# Substitutions in a nanobody against a Listeria ABM domain protein

Target, an ABM domain-containing protein from Listeria: MLHIEAKVQVKPDLVEAFLAEVNLVIQGSLLEAGNHGYELVRSVKNSNTFYILEKWADEEAIQFHNGTDHYKHFKKNVPAFLAAPIEVALLAPVKR

Starting nanobody (VHH): QVQLVESGGGLVQAGGSLRLSCTASGRTFSAYAHAWFRQAPGKERDRVSAIDWAIGRIWYHDSVKGRFTISRDNAKNTVYLQMNSLKPEDTAVYYCAAHDYGRSSKDSFKVYWGQGTQVTVSS

The predicted pose of the binder on its target:
């Protein structure tokens, strides 16, 4: 199980347009069998900051996702909405 | 354009079985990803199972693993959800959904939904 956390800081006047674009990638991603969760959440402290919380079965599932049209469309269009570069963390569970 | 129609819902006793069907028109299933979702009264819609036929990956929600099986019949353009050992907690409207990965048409981002079929599991 792999986790992705993507912090997305959005220009205040473009939040609605961003939400429309991110909905497309969410809808497509939720049909991917390698996806184990895909959630958009909002920072309580800064209403223009969002996090995309993703769970993937393995690296192959992420590579498949990166080749989809819904992901490629999002990657091409999202830069126009950003107040800062997206911060991405690829994470694994802590085994004990 | 893909259109989806669910069937096979109904009333069943706990411990029973049902097979849901999702029939598509307009395209073959060989290129599609499919998922089953369900929504109980007053609850959010939950993903139950998903399948990507291109790479053969299947996913099940933990609450249905070992009880539910997703499959298809290409000759009938139909995807199935076999539901065994049904519990009252499985009571919901079940929806099928489909998406065509990697197509570069206007419809490549569109998720197609069926109208839903009611499943009621009595104790």
């Amino acid at each position: 199980m792999l986790h992705i956390e993507a912090k997305v800081q959005v220009k205040p006047d473009l939040v609605e347009a961003f939400l429309a674009e991110v909905n497309l990638v969410i809808q497509g991603s939720l049909l991917e069998a390698g996806n184990h969760g895909y959630e958009l959440v909002r920072s309580v402290k800064n209403s223009n900051t969002f996090y995309i919380l993703e769970k993937w079965a393995d690296e192959e599932a992420i590579q498949f996702h990166n080749g989809t049209d819904h992901y490629k469309h999002f990657k091409k269009n999202v830069p126009a909405f950003l107040a800062a570069p997206i911060e991405v963390a690829l994470l694994a569970p802590v085994k004990r | 354009q893909v259109q989806l129609v669910e069937s096979g819902g109904g009333l069943v006793q706990a411990g029973g079985s049902l097979r849901l069907s999702c029939t598509a028109s307009g395209r073959t299933f060989s290129a599609y990803a499919h998922a089953w979702f369900r929504q109980a009264p007053g609850k959010e819609r939950d993903r139950v199972s998903a399948i990507d036929w291109a790479i053969g990956r299947i996913w099940y929600h933990d609450s249905v693993k070992g009880r539910f099986t997703i499959s298809r019949d290409n000759a009938k353009n139909t995807v199935y959800l076999q539901m065994n050992s049904l519990k009252p907690e499985d009571t919901a409207v079940y929806y099928c959904a489909a998406h065509d990965y990697g197509r570069s048409s206007k419809d490549s981002f569109k998720v197609y939904w069926g109208q839903g079929t009611q499943v009621t599991v009595s104790s």

The site spans target helix residues L24, Q27, L30 and L31, the loop from E32 to N35, strand residue H36, and a region including D58, E60, F64, D69, H70 and H73. Numbering is sequential along each chain, not by an antibody scheme. Residues belong to the binder unless marked as the target's.

Every structure and outcome here comes from computation, not measurement. Each candidate is built on and compared with the template, the best design so far.

## A50F and V111I

Problem: A50 in CDR2 rests against target A33, and V111 in CDR3 against target Q27 and L31. Are A50F and V111I predicted to make the binder stickier?

Solution: No, far less sticky, and the template stays. No reliable binding arrangement emerges. Phenylalanine may crowd the target loop, but neither substitution is isolated.

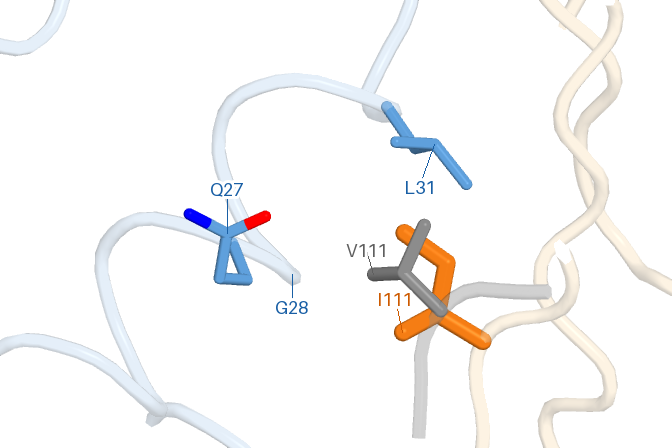
V111I, overlaid on the template's pose near target Q27, G28 and L31, with the old side chain gray, the new one orange and target residues blue. The close-ups each come from a single predicted structure, whose polar contacts are dashed; the description keeps to bonds found in a majority of the models.

## W53V and H99A

Problem: W53 in CDR2 has no stable target contact. H99 in CDR3 touches target G28 and L31 and hydrogen-bonds to target H70. What happens to predicted affinity with W53V and H99A?

Solution: It rises, and this becomes the template. V53 also lacks stable contact, and A99 only grazes target L31. Removing bulk may let the loops settle, though either substitution could be responsible.

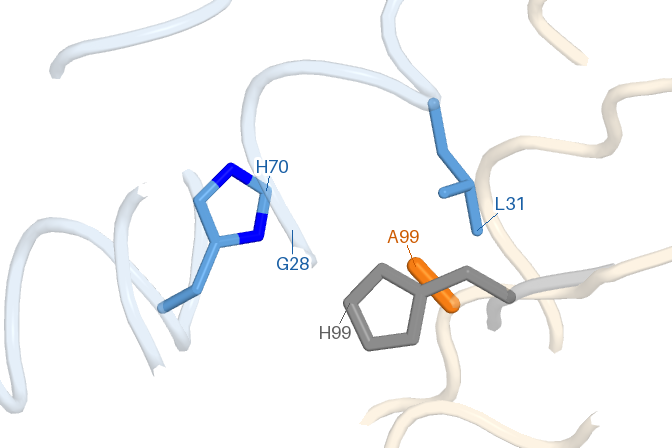
H99A beside target G28, L31 and H70.

## I55T and D100R

Problem: I55 in CDR2 skims target F64, while D100 in CDR3 has no consistent partner. After I55T and D100R, how well is the binder expected to bind?

Solution: Probably better than before, so both are kept. T55 sits against target F64, R100 finds no partner, and R57 loses its salt bridge to target E60. Threonine may fit better, or the added positive charge may suit this acidic site.

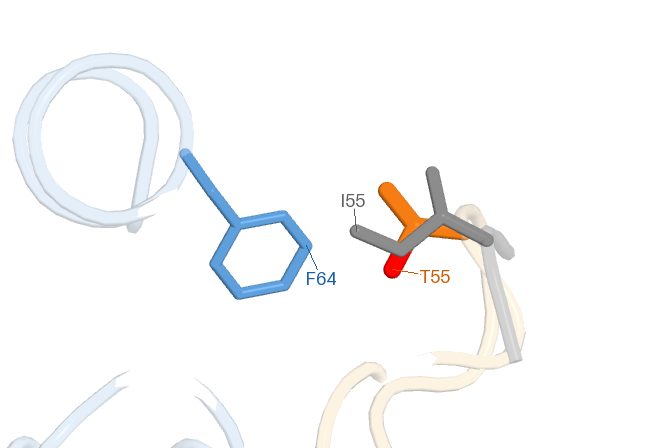
I55T beside target F64.

## A50M and T55F

Problem: A50 meets target A33, and T55 meets target F64. What do A50M and T55F do to predicted binding?

Solution: They weaken it greatly, and both are dropped. The complex cannot be modelled with confidence. Either larger side chain might overfill its space.

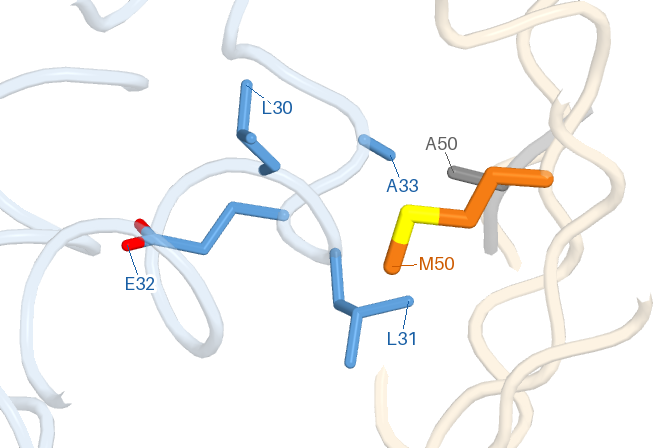
A50M beside target L30, L31, E32 and A33.

## I58F and G102D

Problem: I58 in CDR2 brushes target A33, and the backbone of G102 in CDR3 hydrogen-bonds to target D69. Do I58F and G102D leave predicted binding intact?

Solution: No, they impair it, and the template stays. F58 remains marginal, while D102 loses the hydrogen bond. Repulsion from target D69 is a plausible, untested cause.

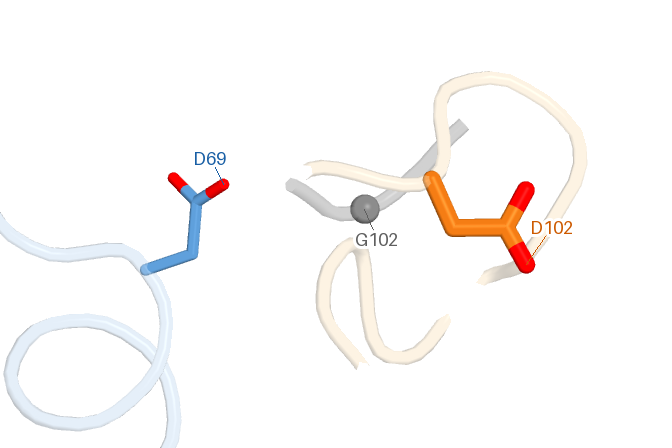
G102D beside target D69.

## Y32H and D52L

Problem: Y32 in CDR1 touches target T68 and hydrogen-bonds to target H70. D52 in CDR2 contacts target E32, A33 and F64, bonding to that alanine's backbone. Are Y32H and D52L predicted to make the binder stickier?

Solution: No, about equally sticky, so neither is kept. H32 disengages and L52 retains only target F64. Gains elsewhere may compensate: R47 bonds to target N35, R57 to target E60, and Y101 reaches target F64.

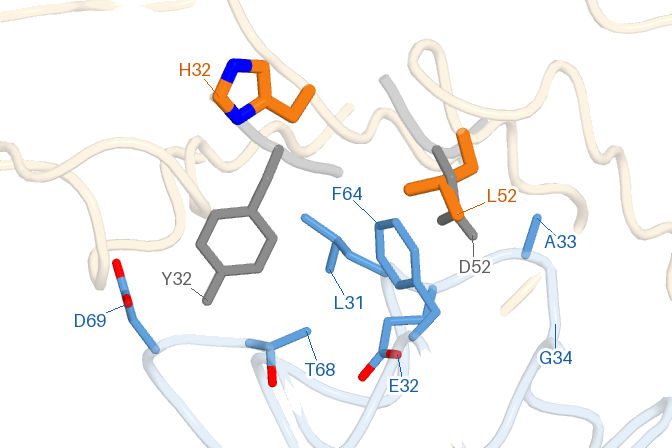
D52L and Y32H with target L31, E32, A33, F64, T68 and D69.

## W59K and A99L

Problem: W59 in CDR2 covers target A33 and H36, and A99 grazes target L31. What happens to predicted affinity with W59K and A99L?

Solution: It falls, and the template stays. K59 keeps both partners, and L99 meets target G28 and L31. Lysine may replace the broad ring poorly, or renewed bulk at 99 may interfere.

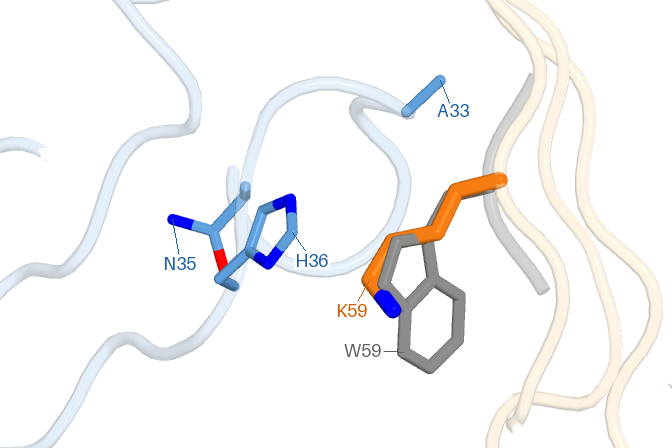
W59K beside target A33, N35 and H36.

## T55I and R57Q

Problem: T55 lies against target F64. R57 in CDR2 touches target A33 and forms a salt bridge with target D58. After T55I and R57Q, how well is the binder expected to bind?

Solution: Probably far less well, so both are dropped. I55 contacts target E60 and F64, and Q57 hydrogen-bonds to target D58 and the target G34 backbone. Earlier templates carried I55, making the lost charge the likelier cause.

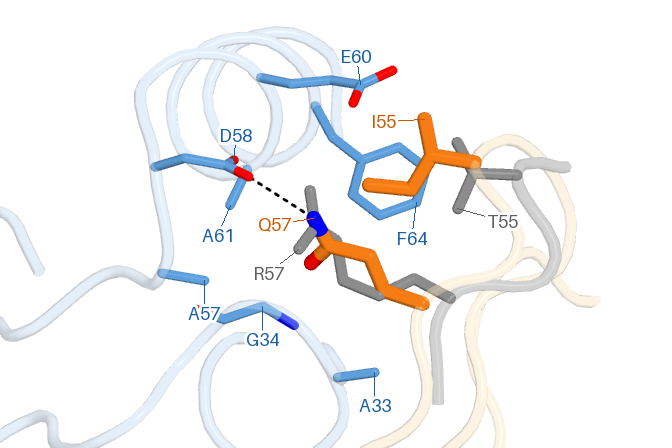
R57Q and T55I with target A33, G34, D58, E60 and F64.

## A50L

Problem: A50 sets its methyl group against target A33. What does A50L alone do to predicted binding?

Solution: It weakens it greatly, and alanine stays. L50 touches target L31, E32 and A33, but the binder shifts and Y32 loses target T68 and H70. There is apparently too little room for leucine.

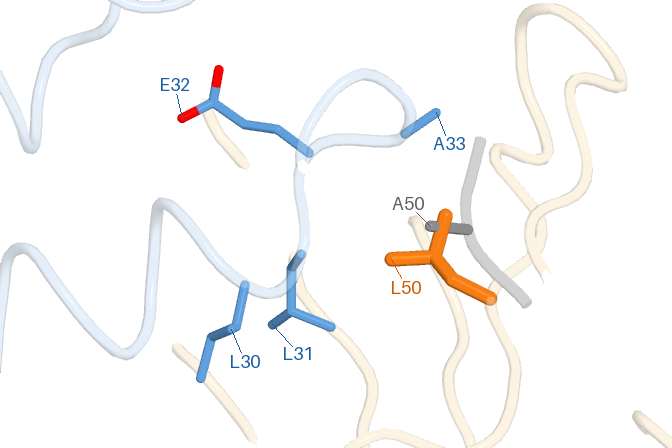
A50L beside target L30, L31, E32 and A33.

## A35N

Problem: A35 in CDR1 nestles against target L31. Does A35N leave predicted binding intact?

Solution: No, it impairs it, and the template stays. N35 hydrogen-bonds to the target L31 backbone, but binder A33 and A97 lose contact with that leucine. A larger, polar group probably disturbs the nonpolar pocket around it.

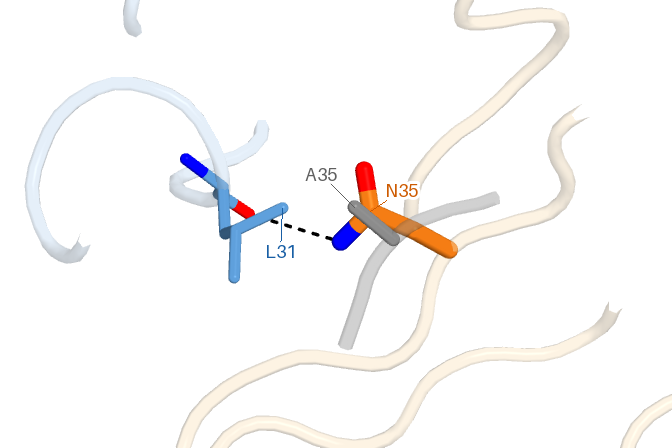
A35N beside target L31.

## I51L and F109Y

Problem: I51 in CDR2 skims target A33, while F109 in CDR3 contacts target L24, D69, H70 and H73. Are I51L and F109Y predicted to make the binder stickier?

Solution: No, about equally sticky, and neither is kept. L51 stays peripheral and Y109 retains only target H73. The contacts do not explain why this costs so little.

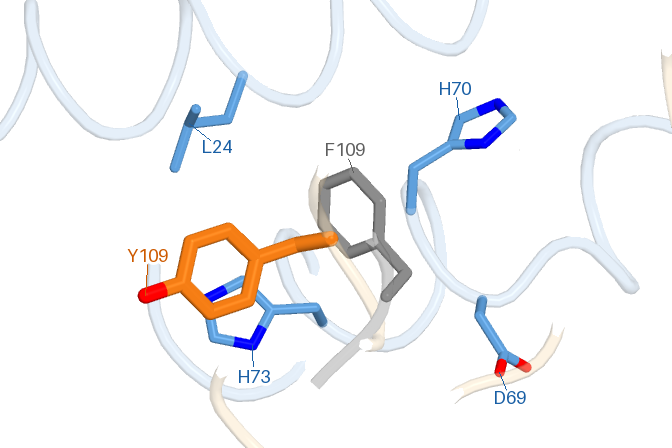
F109Y beside target L24, D69, H70 and H73.

## Y32F and A50Q

Problem: Y32 touches target T68 and hydrogen-bonds to target H70, and A50 abuts target A33. What happens to predicted affinity with Y32F and A50Q?

Solution: It falls sharply, and the template stays. No dependable complex is found. Phenylalanine lacks tyrosine's hydroxyl, but crowding at 50 is the stronger suspect, given A50L.

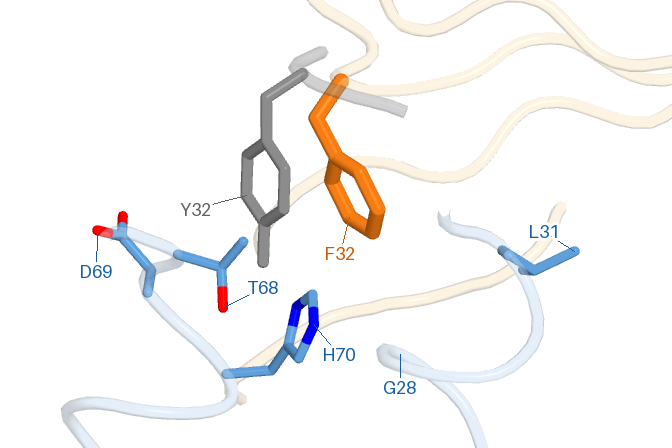
Y32F beside target G28, L31, T68, D69 and H70.

## W59V

Problem: W59 spans target A33 and H36. After W59V, how well is the binder expected to bind?

Solution: Probably less well, so tryptophan stays. V59 touches both residues, but Y32 loses target T68 and H70. The large ring may steady the binder in a way neither valine nor lysine can.

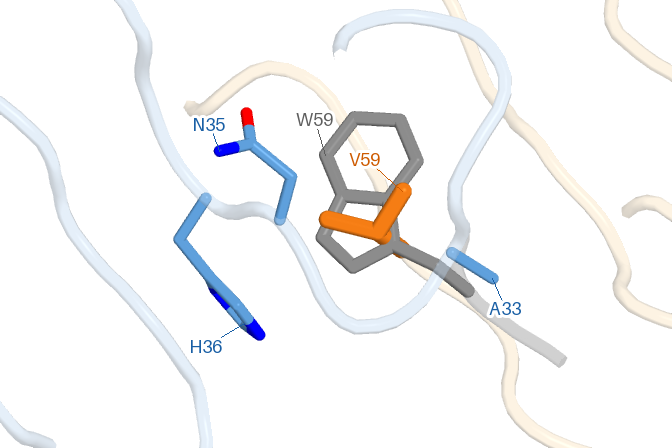
W59V beside target A33, N35 and H36.

## D52H and A97P

Problem: D52 touches target E32 and F64 and bonds to the target A33 backbone. A97, at the base of CDR3, meets target L31. What do D52H and A97P do to predicted binding?

Solution: They weaken it, and both are dropped. H52 keeps only target F64, P97 still meets target L31, and G102 loses its bond to target D69. Since D52L shed the same contacts in a tolerated pair, proline distorting CDR3 is one possibility.

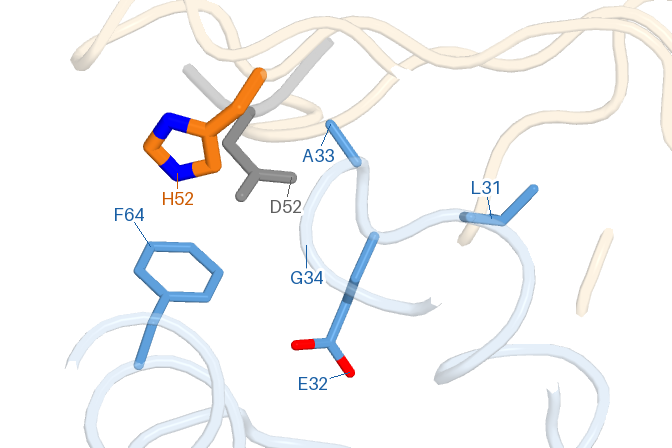
D52H beside target L31, E32, A33, G34 and F64.

## R57E

Problem: R57 touches target A33 and pairs with target D58. Does R57E leave predicted binding intact?

Solution: No, it impairs it severely, and arginine stays. E57 still touches target A33, but the salt bridge disappears and the binder shifts. Target D58 and E60 probably repel glutamate and, as R57Q also suggests, favor a positive partner.

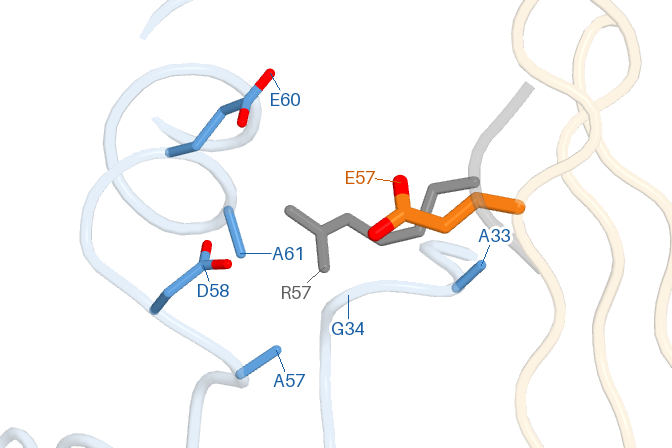
R57E beside target A33, G34, D58 and E60.

## A31I and I58T

Problem: A31 in CDR1 has no lasting target contact, and I58 brushes target A33. Are A31I and I58T predicted to make the binder stickier?

Solution: No, about equally sticky, and the template stays. I31 gains no partner and T58 remains marginal, probably because both lie outside the interface core.

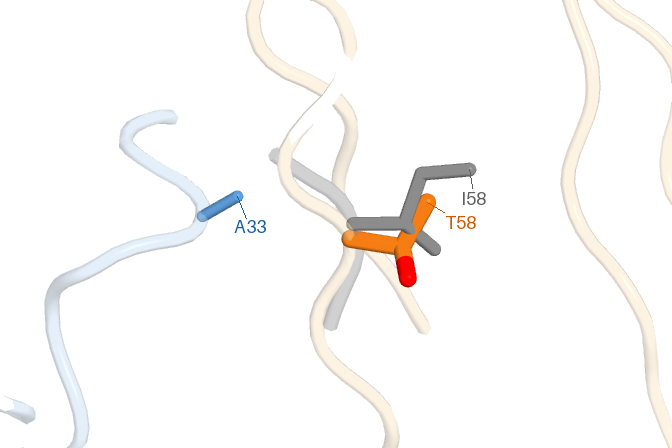
I58T beside target A33.

## H34Q

Problem: H34 in CDR1 makes only glancing contact with target L31. What happens to predicted affinity with H34Q?

Solution: It rises, and this becomes the template. Q34 is just as peripheral, but R57 regains its salt bridge to target E60. The effect is probably indirect, and that bridge is an incomplete explanation because it also appears in weaker candidates.

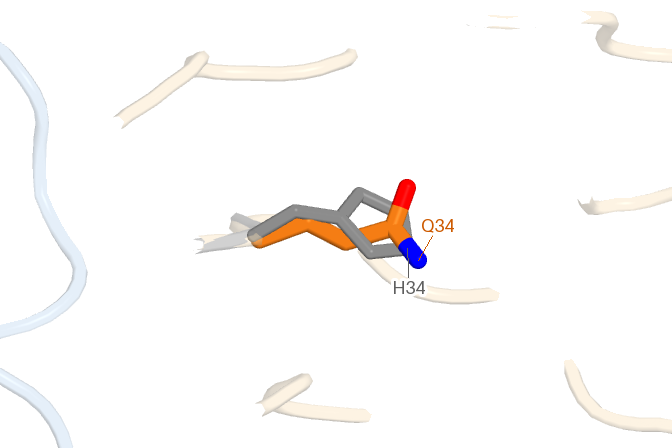
H34Q, with no target residue near enough to be drawn.

## D52L and T55G

Problem: D52 contacts target E32, A33 and F64, and T55 also meets target F64. After D52L and T55G, how well is the binder expected to bind?

Solution: Probably far less well, so both are dropped. No trustworthy arrangement is found. D52L was tolerated alongside Y32H, which points to glycine or the combination, perhaps through a loosened CDR2.

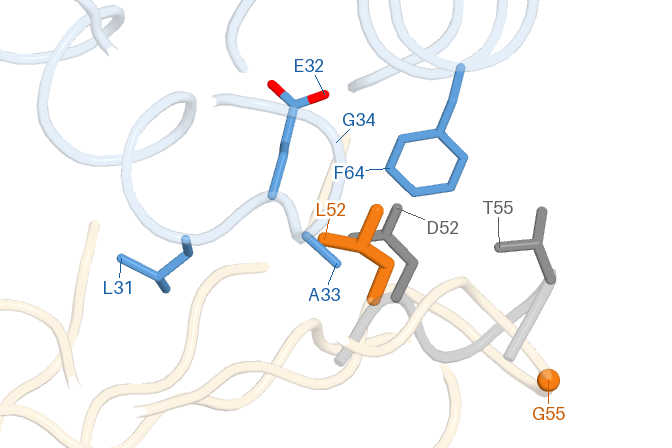
D52L and T55G, overlaid on the template's pose near target L31, E32, A33, G34 and F64.

## The final design

The best design carries H34Q, W53V, I55T, H99A and D100R. It is predicted to bind far better than the start, with a confidently modelled interface.

Final sequence: QVQLVESGGGLVQAGGSLRLSCTASGRTFSAYAQAWFRQAPGKERDRVSAIDVATGRIWYHDSVKGRFTISRDNAKNTVYLQMNSLKPEDTAVYYCAAARYGRSSKDSFKVYWGQGTQVTVSS

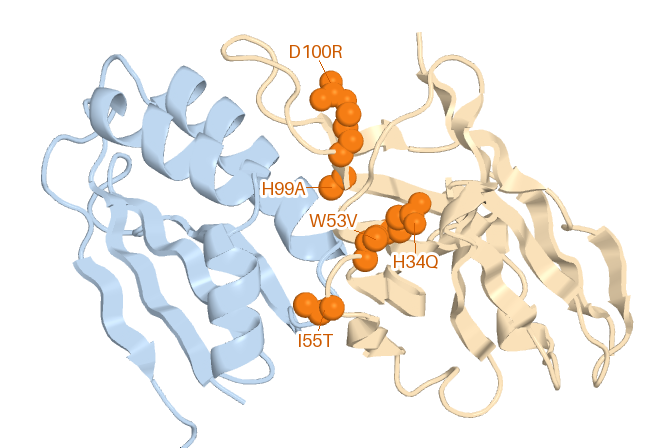
The final complex, with the target pale blue, the binder pale orange and side chains differing from the start as orange spheres.

## What this target wants

The predictions favor a nonpolar pocket around target L31, formed by binder A33, A35, F37 and A97. Along the adjoining target loop, they favor alanine at 50 and tryptophan at 59, with framework R47 bonding to the backbone. Position 57 needs a positive side chain facing target D58 and E60.

D52 and T55 cover target F64, while Y32, G102, S108 and F109 engage the target stretch from T68 to H73. Positions 32, 52 and 109 tolerate some change, and threonine at 55 and alanine at 99 are favored, though only in paired substitutions. Glutamine is favored over histidine at 34 despite minimal contact.

The predictions most strongly disfavor enlarging 50 or reversing the charge at 57. They also argue against asparagine at 35, shrinking 59 and, less certainly, aspartate at 102 or glycine at 55.